Side-chain substitutions in a nanobody against an isochorismatase-like protein

A binder must repay the cost of stripping water from its target. On this isochorismatase-like domain-containing protein from Desulfitibacter, that meant covering a surface where hydrophobic side chains lie among both acidic and basic ones.

Target sequence: MIIVNCINKYFDLNGEKYLGNNCQQVIRNIREKLIIARKVGNPVIYVNDGMPQPKTKRQKFNNAVKEELELLAGESVIYTDTISSFYNTSLEMELDRKNINEIILVGAHTNTTIFFTAVEARIRGLSVIAFEECIISNDKIAHAVFINQMVKNHGIEVF

Starting nanobody sequence: QVQLQESGGGLVEAGGSLRLSCLGSGLVSRINRTGWFRQAPGKEREFVASILWFDPRTNYADSVKGRFTISRDNAKNTVYLQMSSLKPEDTAVYYCAGRLSRNNYVWGQGTQVTVSS

In silico complex, binder last:
Amino acid sequence: MIIVNCINKYFDLNGEKYLGNNCQQVIRNIREKLIIARKVGNPVIYVNDGMPQPKTKRQKFNNAVKEELELLAGESVIYTDTISSFYNTSLEMELDRKNINEIILVGAHTNTTIFFTAVEARIRGLSVIAFEECIISNDKIAHAVFINQMVKNHGIEVF
Amino acid sequence: QVQLQESGGGLVEAGGSLRLSCLGSGLVSRINRTGWFRQAPGKEREFVASILWFDPRTNYADSVKGRFTISRDNAKNTVYLQMSSLKPEDTAVYYCAGRLSRNNYVWGQGTQVTVSS
Repeated sequence: MIIVNCINKYFDLNGEKYLGNNCQQVIRNIREKLIIARKVGNPVIYVNDGMPQPKTKRQKFNNAVKEELELLAGESVIYTDTISSFYNTSLEMELDRKNINEIILVGAHTNTTIFFTAVEARIRGLSVIAFEECIISNDKIAHAVFINQMVKNHGIEVF
Repeated sequence: QVQLQESGGGLVEAGGSLRLSCLGSGLVSRINRTGWFRQAPGKEREFVASILWFDPRTNYADSVKGRFTISRDNAKNTVYLQMSSLKPEDTAVYYCAGRLSRNNYVWGQGTQVTVSS
């Protein structure tokens, strides 16, 4: 399971780029799947576009993972400065080392980092699963359009 | 390495019930979907049902909808197929399959189900 940008910046009411009222339900939906993934020993990887070493209280808050999705020991955190979780990161190496051939993507944003990461995973020969209730965008039209593109043109299974 | 073992097959009268089990061992944590397929004598292997490990969503072949129920027990690494209202045309070898990736499956050995009229 790859958890993308489930940080307070986007998912907390006080986050600087809060995605809106649907965030709490999306976090609950992700938490339900995360609990199952941990129970069965499915590897969990966090991908965040935040600062690796935040300095101020405000930066620490915005870059922290949403409390309901608190990282456990042995789970990886990857930091990215692009809309690709693969570009210039250790993600591909970690997936290979863990013998992962199919990924589950959850988080934000449907039309940017989720979409780009999903397509790049497919290019690398990985299978991709997403759940519509576990991905979110600040643009509801883009959310619907990009889900359709993932399914119709990129061989991504969205449930 | 993932291994799957089916059990629960046998002979049953038409209208009867059976429950098949698929026990997973090894790296079962790399499988996100498990399904049941069947092959009748002289026919191609056909899809019966599938279930996701992280979601309650299930999928069924039209021929078994309302009669068969797929479920899972994550603690036991086991997927079940509850078969009810069995018909002679349900007679087949039933296979458990775990999806590793798109078009890449691990298969069990199969279990015979025979429905007498």

All structures and binding effects were predicted by evaluating computer-generated interfaces, and none was measured. Residues are numbered sequentially along each chain, without an antibody numbering scheme. Each candidate was built from, and compared with, the best design so far, called the incumbent.

1. The first candidate combined S29H and F54W. Binder Ser29, in CDR1, packed against target Gly41 and made a backbone hydrogen bond to Asn42. Binder Phe54, in CDR2, lay against target Ile36, Ala37, Val40, Asn42 and Ile104. Introduced into the starting design, the pair produced a predicted loss in binding. No reliable pose emerged. Both replacements were larger, so crowding at either position was plausible.

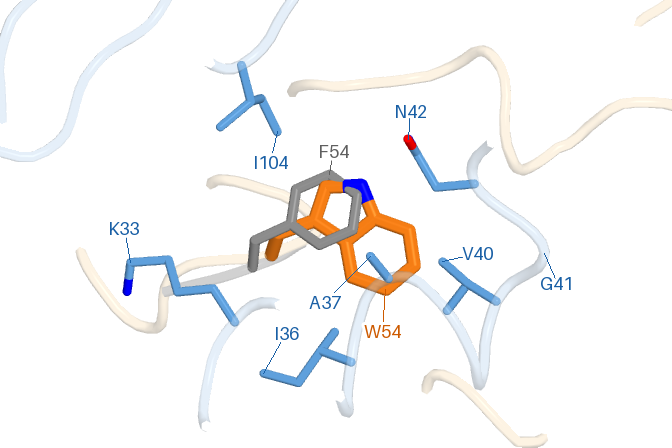
F54W overlaid on the earlier pose near target Ile36, Ala37 and Ile104, with the old side chain gray, the new one orange and target residues blue. Dashes in these pictures mark polar contacts in a single prediction; the discussion ignores those that don't recur across predictions.

2. N32H was paired with L100P. Binder Asn32, in CDR1, hydrogen-bonded to target Asn42 and Glu102 and packed against Ile104, while CDR3's Leu100 only grazed target Asn101 and Glu102. Predicted affinity stood below the incumbent's, and the binding geometry was uncertain. Histidine may have fitted the amide's hydrogen bonds poorly, or proline may have distorted CDR3.

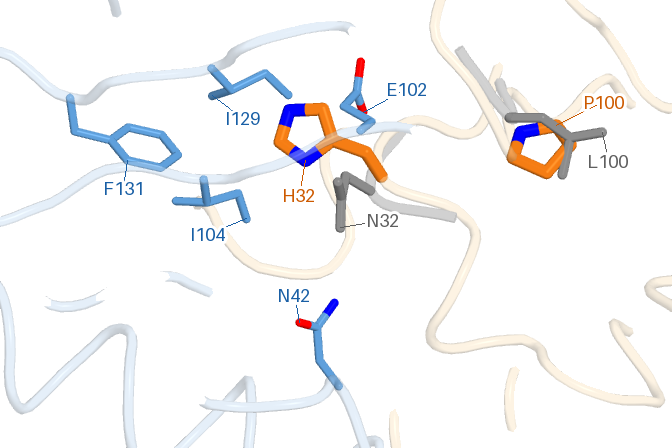
N32H and L100P overlaid on the earlier pose, with target Asn42, Glu102 and Ile104.

3. V28I lengthened a CDR1 side chain that had no consistent target contact. This candidate outperformed the incumbent in predicted binding and replaced it. Ile28 made no consistent contact either. An unfavorable approach between binder Arg57 and target Lys33 disappeared, but it recurred in later models, so the contacts offered no firm explanation.

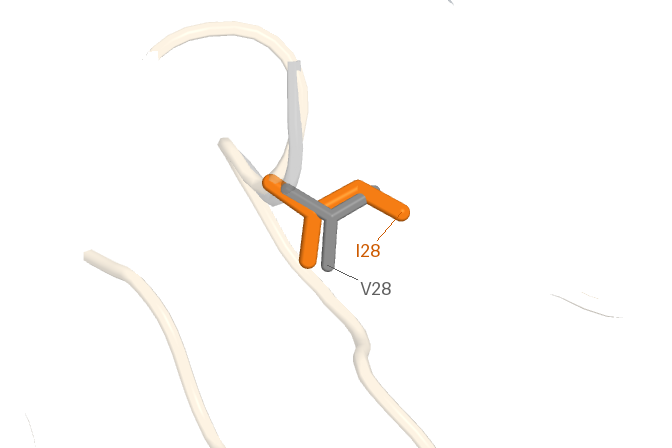
V28I, with no target residue near enough to be drawn.

4. S101K replaced a small CDR3 residue that packed against target Asn101. Computed binding was much weaker. The candidate could not be placed with confidence; lysine's length or charge may have been unsuited to a space that held serine.

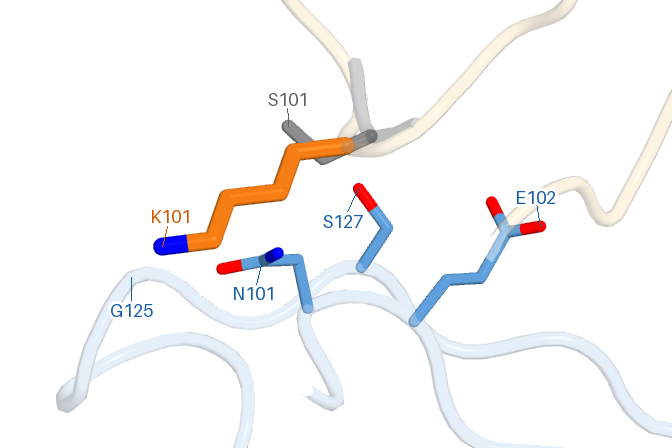
S101K overlaid on the earlier pose, near target Asn101, Glu102 and Ser127.

5. S29W and F54E altered the serine beside target Gly41 and Asn42 and the phenylalanine on the patch around Ile36, whose backbone now also hydrogen-bonded to target Lys33. The predicted change in binding was a large decrease, with no dependable pose. Burying a carboxylate against hydrophobic residues is costly, but tryptophan's bulk could also have been responsible.

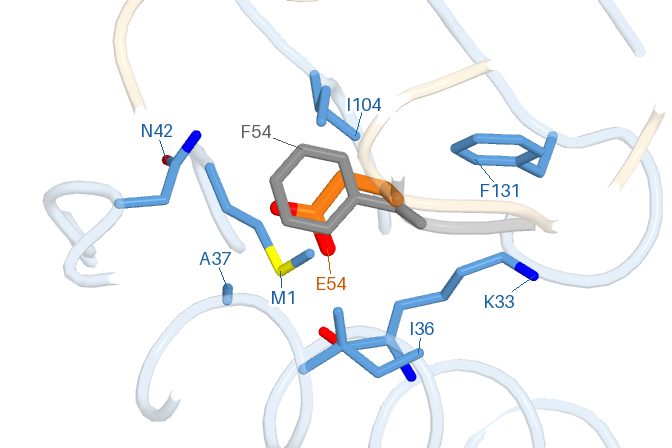
F54E overlaid on the earlier pose, among target Lys33, Ile36, Ala37 and Ile104.

6. S29E changed the same serine, while R57L replaced a CDR2 arginine that formed a salt bridge with target Glu133 and packed against Phe159. Together they produced a large loss in modelled binding, and the pose was unresolved. Leucine could not preserve the salt bridge, although its effect was inseparable from that of the glutamate.

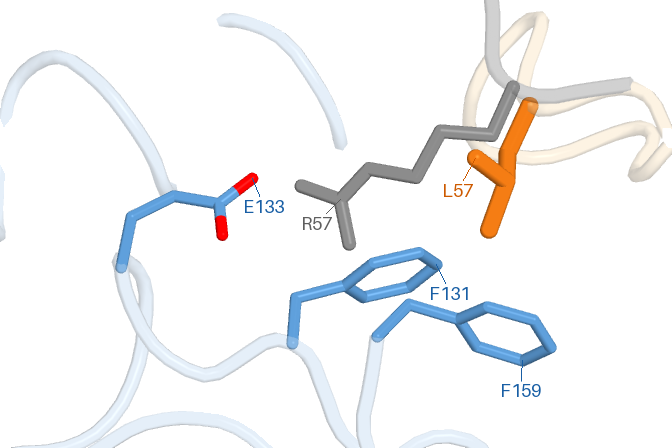
R57L overlaid on the earlier pose, with target Phe131, Glu133 and Phe159.

7. R99D reversed the charge of a CDR3 arginine that formed salt bridges with target Glu102 and Glu157. Predicted affinity stood far below the incumbent's. No convincing complex was obtained. The likely reason was electrostatic: the two glutamates would lose a positive partner and face another carboxylate.

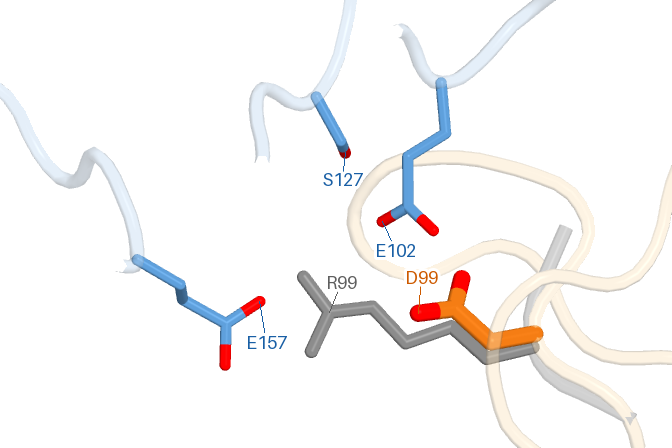
R99D overlaid on the earlier pose, facing target Glu102 and Glu157.

8. N32D exchanged an amide for an acid at the residue hydrogen-bonded to target Asn42 and Glu102. The candidate greatly underperformed the incumbent in computed binding and had no well-defined pose. Aspartate has nearly asparagine's shape, which pointed to chemistry as the cause: its side chain could not donate a hydrogen bond and would repel Glu102.

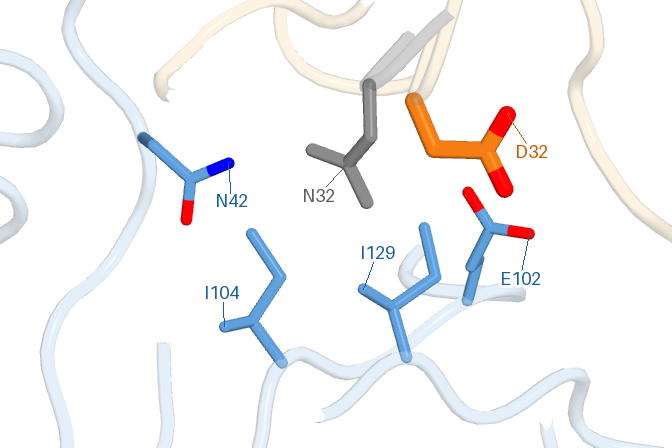
N32D overlaid on the earlier pose, beside target Asn42, Glu102 and Ile104.

9. R99V and L100Y replaced the arginine bridging target Glu102 and Glu157 and the neighboring leucine, which scarcely reached the target. Binding was predicted to be much weaker, and no trustworthy pose was found. Valine, like aspartate, could supply neither salt bridge, though tyrosine may have contributed to the loss.

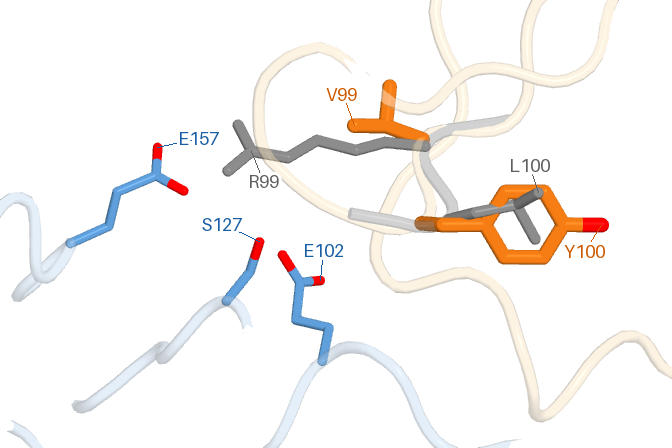
R99V and L100Y overlaid on the earlier pose, with target Glu102, Ser127 and Glu157.

10. S29T and S101K changed the serines that packed against target Gly41 and Asn101, respectively. The computed effect on binding was a large decrease, again without a secure pose. S101K had fared similarly alone, so this candidate revealed little about threonine.

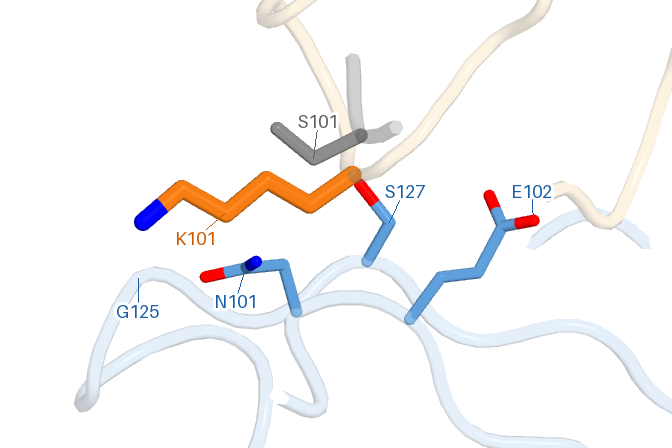
S101K overlaid on the earlier pose, with target Asn101, Glu102 and Gly125.

11. R33S and R102H removed two binder arginines. Arg33, in CDR1, formed a salt bridge with target Glu157. Arg102, in CDR3, made a backbone hydrogen bond to target Ser127, packed against Gly155 and hydrogen-bonded to its backbone, but also lay near the like-charged target Arg122. The pair produced a large predicted loss in binding and left the pose uncertain. Any relief of repulsion was probably outweighed by lost contacts at one or both positions.

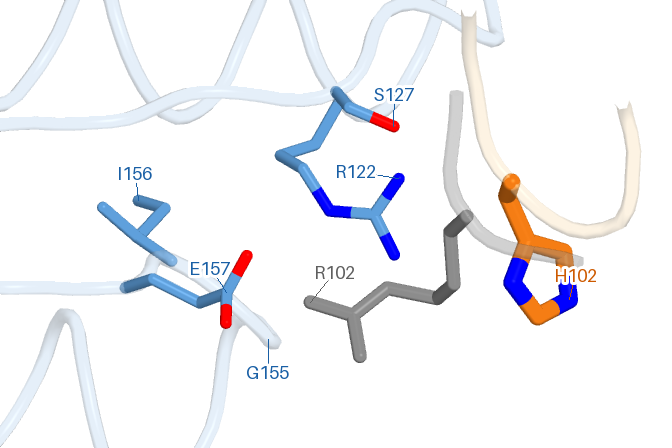
R102H overlaid on the earlier pose, near target Arg122, Ser127 and Gly155.

12. S29G removed the side chain beside target Gly41 and Asn42. Modelled affinity stood above the incumbent's, and the substitution was carried forward. Gly29 gave up the packing against Gly41, kept the backbone hydrogen bond to Asn42 and added a backbone-to-backbone bond with target Val40, although that bond came and went in later models. Glycine's small size and flexibility may have let the two main chains fit together better.

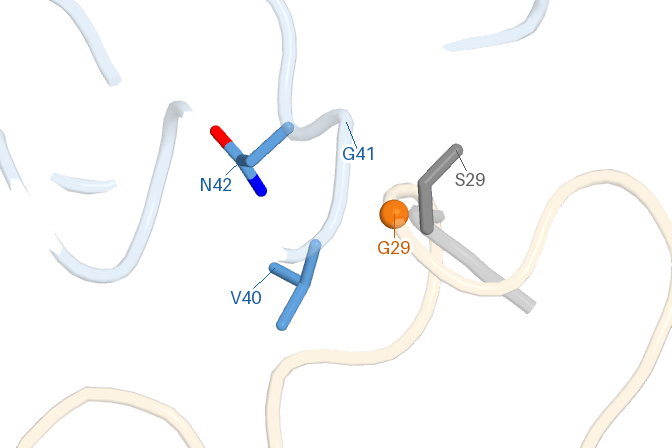
S29G beside target Val40, Gly41 and Asn42.

13. F54L changed the ring lying on target Ile36, Ala37, Val40, Asn42 and Ile104, and N103D changed a CDR3 residue with no stable target contact. The candidate outperformed the incumbent in predicted binding, and both substitutions were kept. Leu54 packed against only Ile36, Ala37 and Ile104, while Asp103 gained no stable contact. A compact aliphatic group may have suited the patch better, but neither substitution was tested alone.

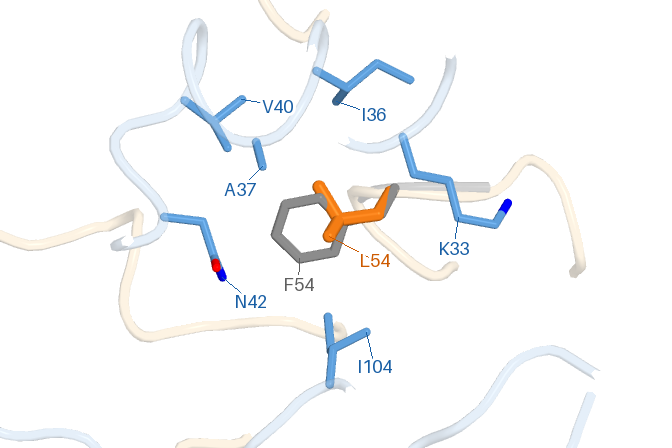
F54L against target Ile36, Ala37 and Ile104, with Val40 and Asn42 nearby.

14. R30Y replaced a CDR1 arginine that packed against target Pro43 and hydrogen-bonded to the backbone of Lys98. Predicted binding was weaker. Tyr30 preserved both interactions and added packing against target Ile100, and the bond between binder Gly29 and target Val40 reappeared. These contacts did not explain the loss.

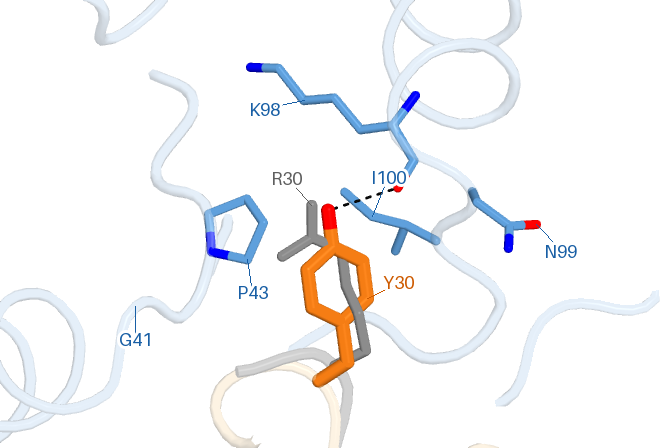
R30Y near target Pro43, Lys98 and Ile100.

15. G29Q restored a side chain to the residue whose backbone hydrogen-bonded to target Asn42. The predicted change in binding was a large decrease. Gln29 packed against target Gly41 but lost the Asn42 bond, suggesting that its longer side chain had displaced the loop.

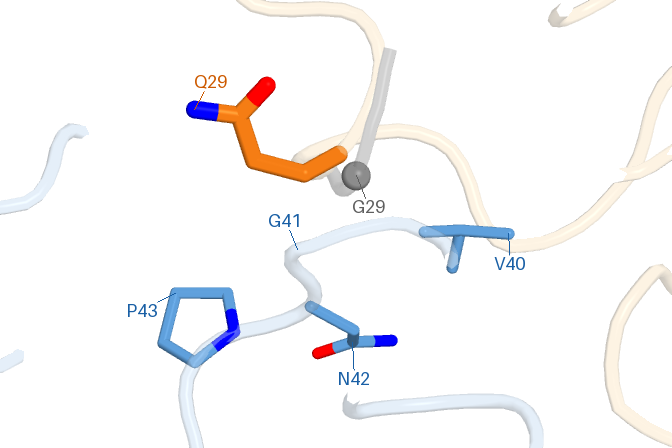
G29Q beside target Val40, Gly41, Asn42 and Pro43.

The best design was candidate 13, carrying V28I, S29G, F54L and N103D. It was predicted to bind far better than the starting nanobody, with moderate confidence in its modelled interface.

Final nanobody sequence: QVQLQESGGGLVEAGGSLRLSCLGSGLIGRINRTGWFRQAPGKEREFVASILWLDPRTNYADSVKGRFTISRDNAKNTVYLQMSSLKPEDTAVYYCAGRLSRDNYVWGQGTQVTVSS

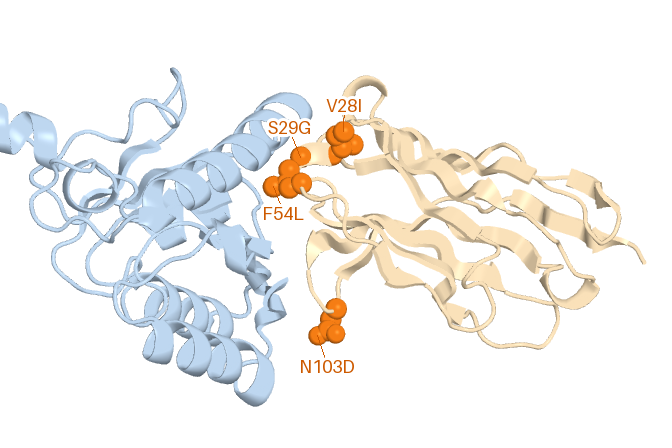
The final complex, with the target pale blue, the binder pale orange and the substituted side chains as orange spheres.

The predictions favored a binder that met the target's acidic residues with complementary partners: Arg99 for Glu102 and Glu157, and the neutral amide of Asn32 for Asn42 and Glu102. An acid at either binder position was strongly disfavored. Binder Arg33 and Arg57 supplied further salt bridges to target Glu157 and Glu133, and Arg102 held target Ser127 and Gly155, though these three were changed only in combinations.

On the hydrophobic surface, the best model placed binder Leu54 against target Ile36, Ala37 and Ile104; candidates with tryptophan or glutamate there fared worse, each alongside another substitution. Binder Leu52 on target Phe131 and Phe159, Asp55 paired with target Lys33, and framework Asn74 on target Val40 were never varied. At the loop contacts, the predictions favored glycine at binder position 29 with its backbone bond to target Asn42 intact, serine over lysine at 101, and arginine over tyrosine at 30. They argued against adding bulk at these positions, or assuming that extra contacts would raise predicted affinity.